Student: The target is a HotDog ACOT-type domain-containing protein from Actinomycetes.

Target sequence: MSAPEIGMEVRHSRYVPYSHAHYAGNLVDGAYSLAAFGDVATEMCIRTDGDEGLFASYSDVQFKAPVRAGDCIEIIARLVRAGTRSREMEFEVRVIARGNPERSESAADLLDPPIVATTARGVVVVP

Starting minibinder: SNNSNEIKPFKFEKDGAEYHVSVLRQKGIVTVVVEIFDKKEGKFTSMVGTSPDKKSTTFKFKKDKYEVEVTV

Backbone model:
């Protein structure tokens, strides 16, 4: 049985499809990022506990910069505290590439440093 | 069926602001995200509420000049 290790991370990478644009400038709902946090949290709990877990709370949700359709993003969960039945995580969405239609219709630029778009803290409960 | 990550957006405009309300259901919780874009000031305001996923829940949000109530 693996014990949870404080500091362990789960990362997902995504291309954000244009079907998710809901505002001018191809902006994507903030809820999209929270849904992605659910996915990395589920994998974290599978790794630590062999169980998908039940999400208990989000706190300190910060929308710091937009996510746009056409972005390549990383979604990161980091385990920051583990109780008997609780797993507390910090979450982050980072934009690592962005479309550049001024250069050409299909052009995109890598972003270095990445843009930190959304952060949150959450707690998941395991059996 | 995939109950986690279900998003049901609702959008409307009022008094020069665009409102976008999203309901996200994940295992164990329901989350409501309210995003408001004030076209006059070019400013976003965001509010987030989370509750255990129960039969019915009302979220009341108050931030800046905005008050929004959402029942899910």
């Amino acid at each position: 049985m693996s014990a949870p290790e404080i500091g362990m991370e789960v990362r997902h990478s995504r291309y954000v499809p244009y079907s998710h644009a809901h505002y001018a400038g191809n902006l994507v709902d903030g809820a999209y990022s929270l849904a992605a946090f659910g996915d990395v949290a589920t994998e974290m709990c599978i790794r630590t506990d062999g169980d998908e877990g039940l999400f208990a709370s989000y706190s300190d949700v910060q929308f710091k910069a937009p996510v746009r359709a056409g972005d390549c993003i990383e979604i990161i969960a980091r385990l920051v505290r583990a109780g008997t039945r609780s797993r507390e995580m910090e979450f982050e969405v980072r934009v690592i590439a962005r479309g550049n239609p001024e250069r050409s219709e299909s052009a995109a630029d890598l972003l270095d440093p990445p843009i930190v778009a959304t952060t949150a803290r959450g707690v998941v409960v395991v059996p | 069926s995939n109950n986690s990550n279900e998003i049901k957006p609702f959008k409307f405009e009022k008094d020069g602001a665009e409102y976008h309300v999203s309901v996200l259901r994940q295992k164990g919780i329901v989350t409501v995200v309210v995003e408001i874009f004030d076209k006059k000031e070019g400013k976003f305001t965001s509010m987030v509420g989370t509750s255990p996923d129960k039969k019915s829940t009302t979220f009341k949000f108050k931030k800046d000049k905005y008050e929004v109530e959402v029942t899910v």

All structures and binding outcomes here are computed predictions, not experimental measurements.

What happens in the first trial, with Ile29→Leu, Val33→Phe and Glu35→Ile in the binder?

Tutor: Predicted binding is reduced, so the starting design remains the running best. There, Ile29 rests against target Phe55, Ala56 and Tyr58, Val33 meets target Ala31 and Phe63, and Glu35 hydrogen-bonds to target Tyr23 and the Gly30 backbone. The variant has no reliable bound arrangement, so the cause stays unclear.

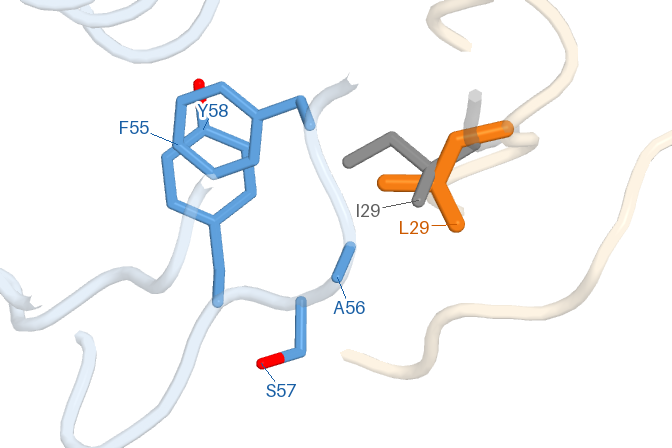
Ile29→Leu beside target Phe55, Ala56 and Tyr58, with the old side chain gray, the new one orange and target residues blue. Only one of the repeated predictions is pictured each time, with dashes for its possible hydrogen bonds; the text goes by what most predictions agree on, which may be fewer bonds.

Student: What about His20→Phe with Ser22→Asn?

Tutor: Predicted binding is essentially unchanged, and neither is kept. On the binder's second strand, His20 touches target His22 and Tyr23 and hydrogen-bonds to target Tyr23 and Asp29; phenylalanine retains only the packing against Tyr23. Asn22 reaches further than serine, hydrogen-bonding to that tyrosine and meeting target Asp29 and Ala31. The gains may offset the losses.

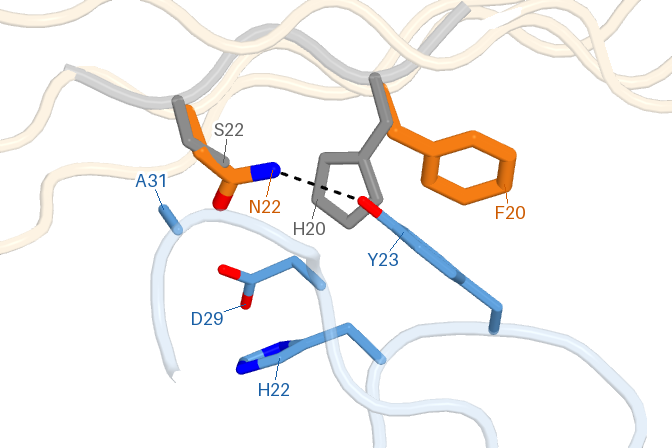
His20→Phe and Ser22→Asn with target His22, Tyr23, Asp29 and Ala31.

Student: And Val33→Arg with Glu35→Leu?

Tutor: This scores below the running best, and its placement on the target is uncertain. Both positions lie on the third strand. Arginine brings a long, charged chain to where valine meets nonpolar target Ala31 and Phe63, while leucine cannot make glutamate's hydrogen bonds. Either could hurt.

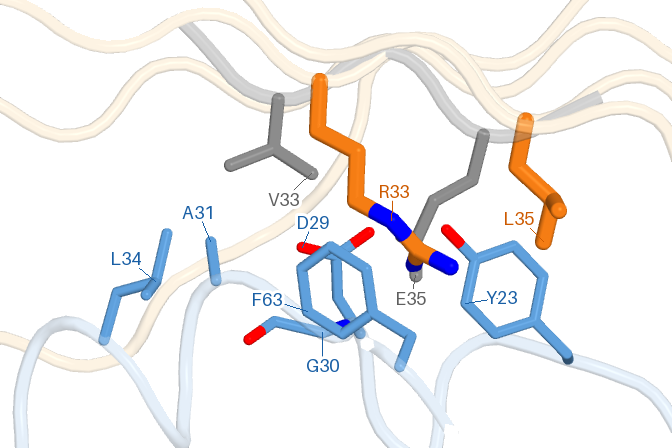
Val33→Arg and Glu35→Leu with target Tyr23, Gly30, Ala31 and Phe63.

Student: How does Leu24→Arg fare?

Tutor: It is a far poorer predicted binder. Leu24, on the second strand, lies against Leu34 and Ala35 of a target helix. With arginine, no dependable complex emerges, probably because this hydrophobic spot accommodates a charge badly.

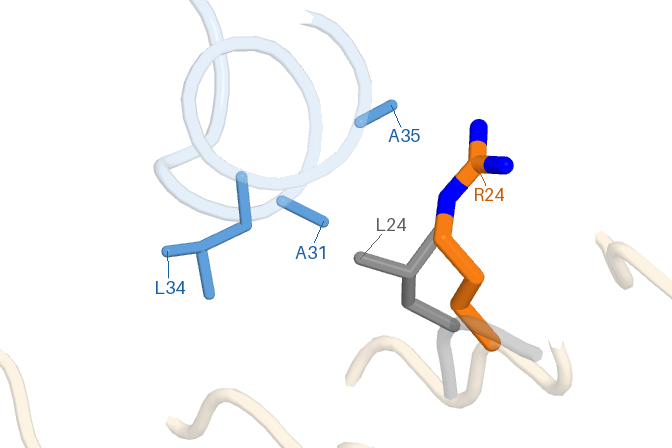
Leu24→Arg beside target Ala31, Leu34 and Ala35.

Student: What do Pro9→Tyr and His20→Leu do?

Tutor: Predicted binding is improved, and both enter the running best. Pro9, on the first strand, only grazes target Asp29, whereas tyrosine hydrogen-bonds to it and lies against both it and target His22. Leu20 gives up histidine's hydrogen bonds but still covers target His22 and Tyr23. Tyrosine's reach into this target loop plausibly helps, though the trial does not separate the replacements.

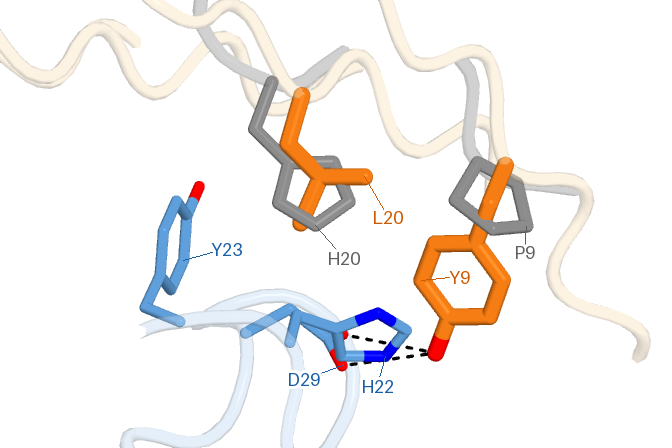
Pro9→Tyr and His20→Leu with target His22, Tyr23 and Asp29.

Student: What comes of Asn5→Leu with Leu24→Trp?

Tutor: By the model, this design is much less likely to bind. It has no trustworthy pose, so any reason is inferred. Leucine cannot reproduce the hydrogen bond from Asn5, in the binder's opening loop, to the backbone of target Ala35. Tryptophan may also be too bulky for the space beside target Leu34 and Ala35.

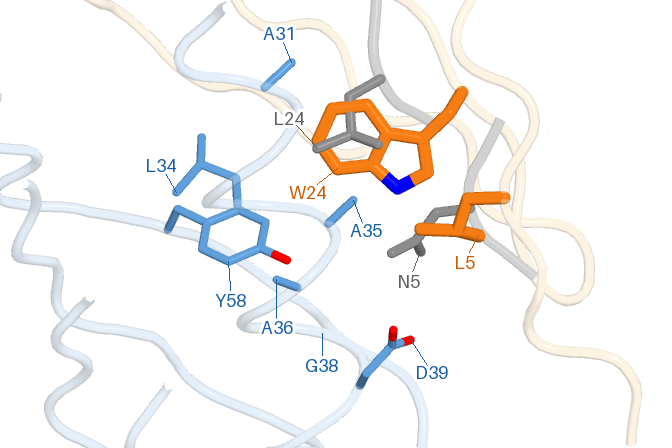
Asn5→Leu and Leu24→Trp with target Leu34, Ala35, Asp39 and Tyr58.

Student: And Leu20→Val, Ile29→Lys and Phe44→Tyr together?

Tutor: They score far below the running best, with no convincing docked structure. Valine shortens the side chain facing target His22 and Tyr23, lysine puts a charge where isoleucine covers the target strand from Phe55 to Tyr58, and tyrosine adds a hydroxyl near target Tyr23 and Leu27. The lysine is a reasonable suspect, but its effect is not isolated.

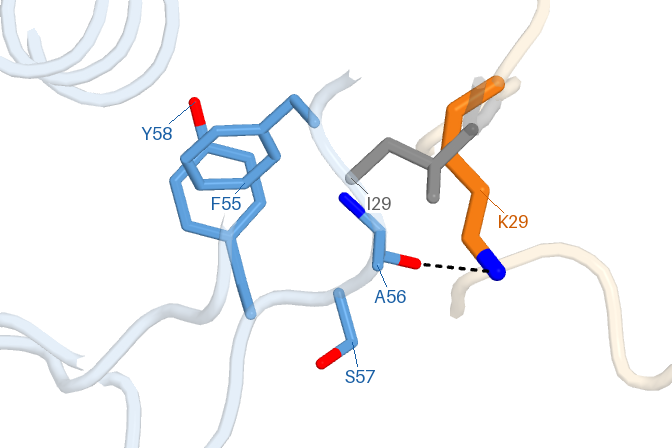
Ile29→Lys beside target Phe55, Ala56, Ser57 and Tyr58.

Student: What does Phe44→Met do?

Tutor: It leaves predicted binding about the same, so the running best keeps phenylalanine. At this fourth-strand position, methionine still touches target Tyr23 but loses target Leu27, while binder Leu20 picks up target Asp29. An aromatic ring seems dispensable here.

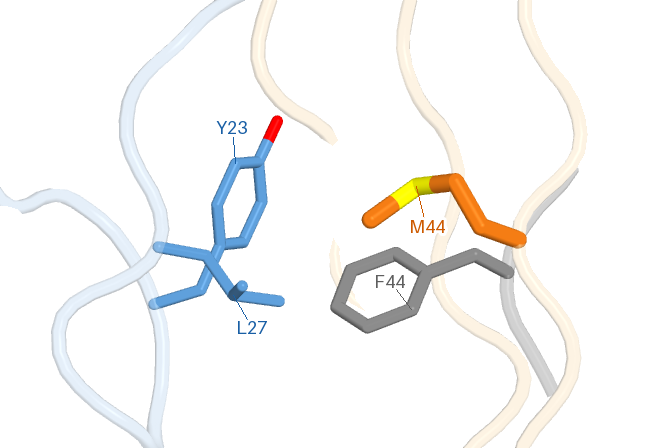
Phe44→Met with target Tyr23 and Leu27.

Student: How about Leu24→Ala with Ile29→Val?

Tutor: Predicted binding is sharply reduced, and the binder cannot be placed with confidence. Both side chains stay nonpolar but shrink, one facing target Leu34 and Ala35, the other target Phe55 through Tyr58. Hydrophobic character may not be enough if the side chains leave gaps.

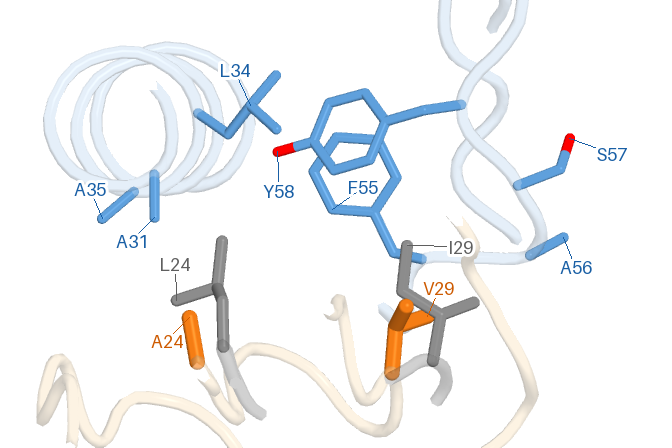
Leu24→Ala and Ile29→Val with target Leu34, Ala35, Phe55 and Tyr58.

Student: What happens with Ile29→Leu, Phe44→Met and Thr50→Ser?

Tutor: This is a better predicted binder, and all three are carried forward. Leu29 covers the same target stretch as isoleucine, Met44 keeps target Tyr23 without Leu27, and Ser50, on the fourth strand, only brushes target Tyr58, where threonine packs. The backbone of binder Asn2 also gains a hydrogen bond to target Thr42. These contacts do not clearly explain the gain. Methionine alone is neutral, which hints at the other replacements or the combination.

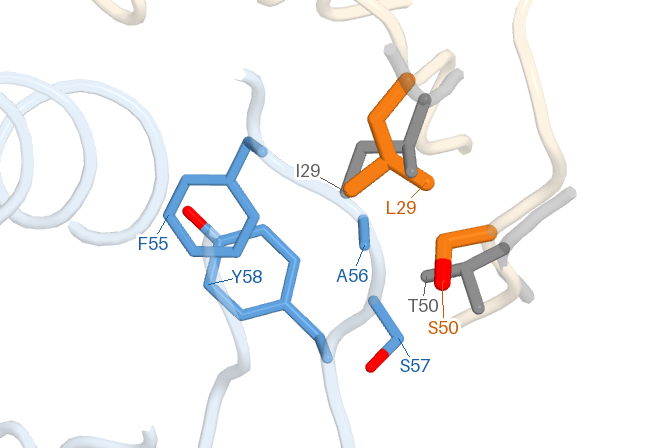
Ile29→Leu and Thr50→Ser beside target Phe55, Ala56, Ser57 and Tyr58.

Student: And Tyr9→Lys, Leu20→His and Ser56→Gly?

Tutor: The design scores below the running best. Lys9 forms a salt bridge with target Asp29 and a hydrogen bond with target His22, but lacks tyrosine's packing against the aspartate. Binder His20 hydrogen-bonds to target Tyr23 while losing target His22, and loop position 56 makes no lasting contact either way. Hydrogen bonds from binder Ser1 and Lys11 disappear as others form from Asn5 and Glu35. The new polar contacts apparently do not repay what is lost.

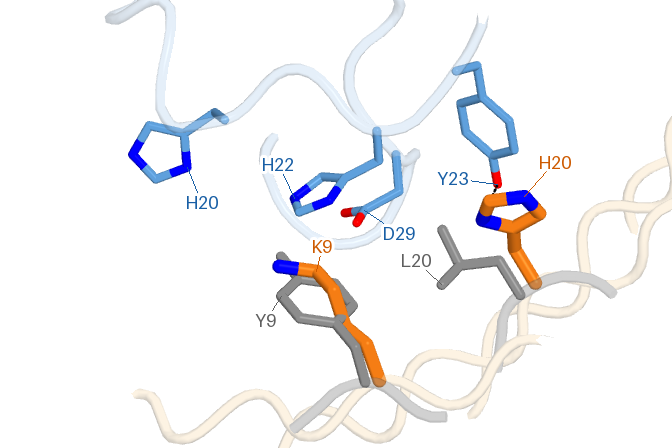
Tyr9→Lys and Leu20→His with target His22, Tyr23 and Asp29.

Student: What about Asn3→Glu, Tyr9→Val and Ser22→Gly?

Tutor: Predicted binding is greatly reduced. Asn3 touches target Asp39, but glutamate does not, perhaps because like charges repel. Val9 keeps target His22 yet loses the packing and hydrogen bond with target Asp29, and Gly22 gives up serine's faint contact with that aspartate. Binder Ser1 and Asn2 lose contacts too, and gains elsewhere do not appear to compensate.

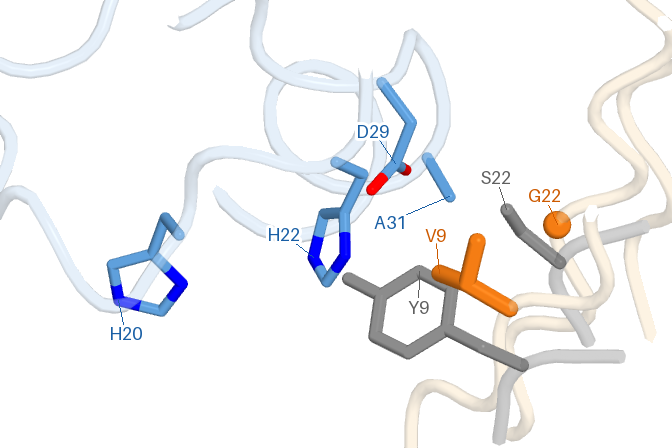
Tyr9→Val and Ser22→Gly with target His22, Asp29 and Ala31.

Student: How do Ser1→His and Val33→Trp fare?

Tutor: They make a much poorer predicted binder. His1 loses serine's backbone hydrogen bond to target Glu52, and binder Asn2 lets go of target Gly38 and Thr42. Tryptophan meets target Gly30, Leu34 and Val61 instead of valine's partners, Ala31 and Phe63. Every larger residue tried at binder position 33 belongs to a losing design, suggesting limited room, although none is tested alone.

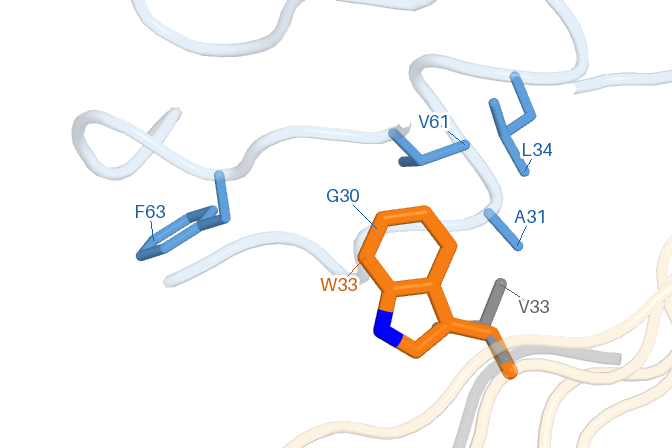
Val33→Trp among target Gly30, Ala31, Leu34, Val61 and Phe63.

Student: What follows from Asn5→Ala with Thr57→Lys?

Tutor: The pair scores above the running best and is kept. Asn5 has no stable contact by this stage, and alanine only skims target Ala35. Binder position 57, on the fifth strand, has no persistent partner before or after. Binder Gln26 gains packing against target Ala35 and Gly38 and a hydrogen bond to the Ala35 backbone, while binder Ser1 and Asn2 lose contacts. The benefit may be indirect, and cannot be assigned to either replacement.

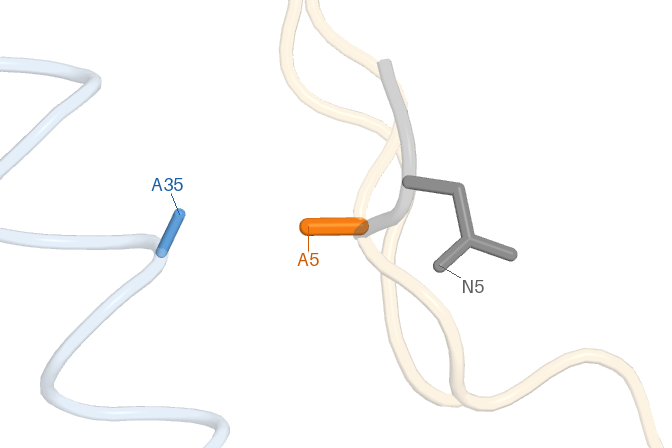
Asn5→Ala beside target Ala35.

Student: And Ser4→Glu?

Tutor: By the model, it is more likely to bind, and it becomes the running best. Neither serine nor glutamate holds a target contact from this loop position. Nearby, however, binder Ser1 gains a hydrogen bond to target Glu52 and binder Asn3 to target Asp39, while binder Leu29 loses target Ser57. Glutamate may favor a loop shape that presents its neighbors better.

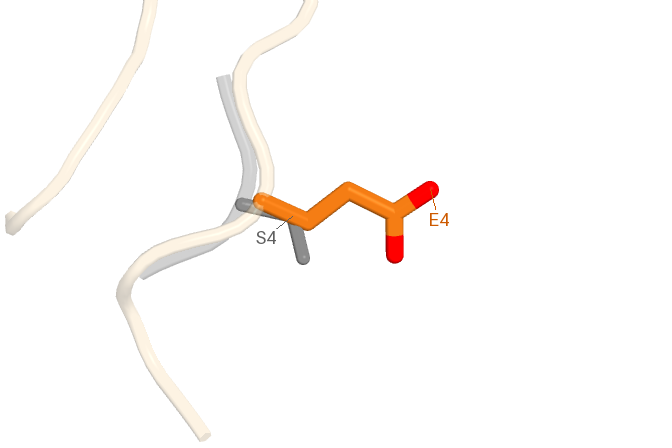
Ser4→Glu, with no target residue close enough to be drawn.

Student: What do Asn2→His and Leu20→Asp do?

Tutor: They score far below the running best. His2 loses asparagine's hydrogen bonds with target Glu52 and Gly53. Asp20 hydrogen-bonds to target Tyr23 but no longer covers target His22, and its charge may be unwelcome near target Asp29. Binder Asn3 also loses its bond to target Asp39, and binder Met44 its packing against target Tyr23. Either replacement could be responsible.

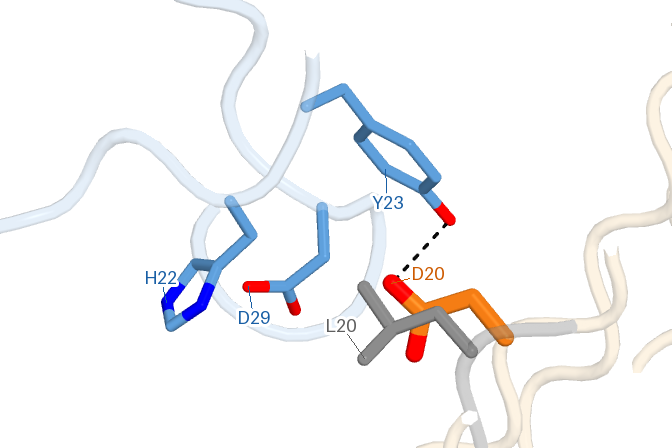
Leu20→Asp with target His22, Tyr23 and Asp29.

Student: How about Leu29→Asn?

Tutor: Predicted binding is reduced, so leucine stays. It spans target Phe55 and Tyr58, whereas asparagine keeps only Phe55. Since these side chains are similar in size, the aromatic patch probably prefers a nonpolar partner.

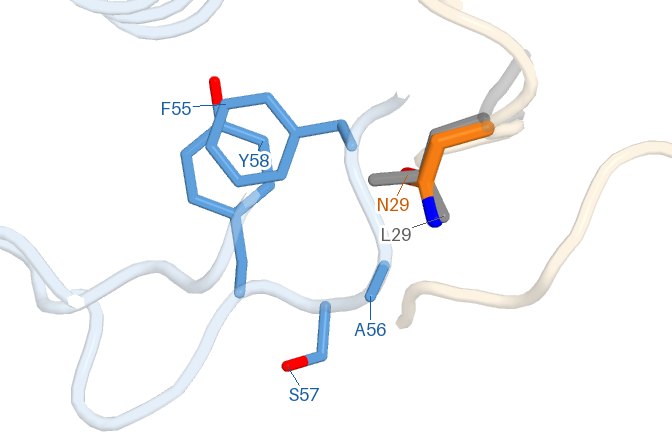
Leu29→Asn beside target Phe55, Ala56, Ser57 and Tyr58.

Student: Which design is best overall?

Tutor: The one from the Ser4→Glu trial, a far better predicted binder than the start, with a confidently modelled interface. It carries Ser4→Glu, Asn5→Ala, Pro9→Tyr, His20→Leu, Ile29→Leu, Phe44→Met, Thr50→Ser and Thr57→Lys.

Final sequence: SNNEAEIKYFKFEKDGAEYLVSVLRQKGLVTVVVEIFDKKEGKMTSMVGSSPDKKSKTFKFKKDKYEVEVTV

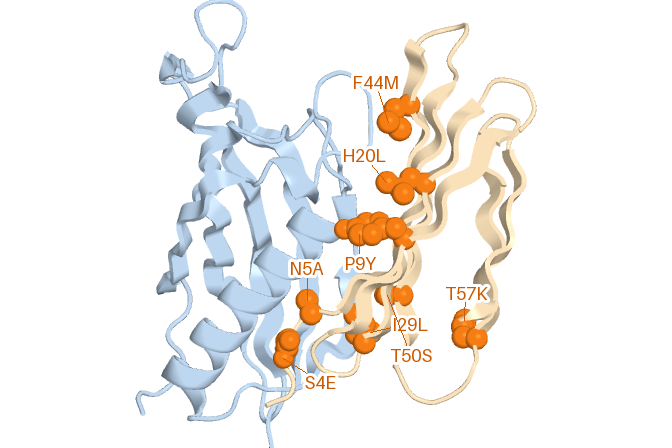
The final complex, with the target pale blue, the binder pale orange and side chains that differ from the start as orange spheres.

Student: So what does this target want from a binder?

Tutor: The predictions favor a sheet bearing moderately sized nonpolar side chains: Leu24 against target Leu34 and Ala35, Leu29 against target Phe55 and Tyr58, and Val33 and Val48 around target Phe63. At the target loop holding His22, Tyr23 and Asp29, they favor binder Tyr9, which both packs and hydrogen-bonds, together with nonpolar Leu20. Binder position 44 accepts phenylalanine or methionine. Polar binder residues Ser1, Asn2, Asn3, Gln26 and Lys27 supply hydrogen bonds around target Asp39, Thr42 and Glu52, perhaps helped indirectly by binder Glu4.

The clearest things to avoid in the binder are arginine at 24 and asparagine at 29, each of which reduces predicted binding alone. Combined replacements also argue, less firmly, against much larger or smaller residues at 24, bulk at 33, charge at 20 or 29, and giving up Tyr9 or the hydrogen bonding of Glu35.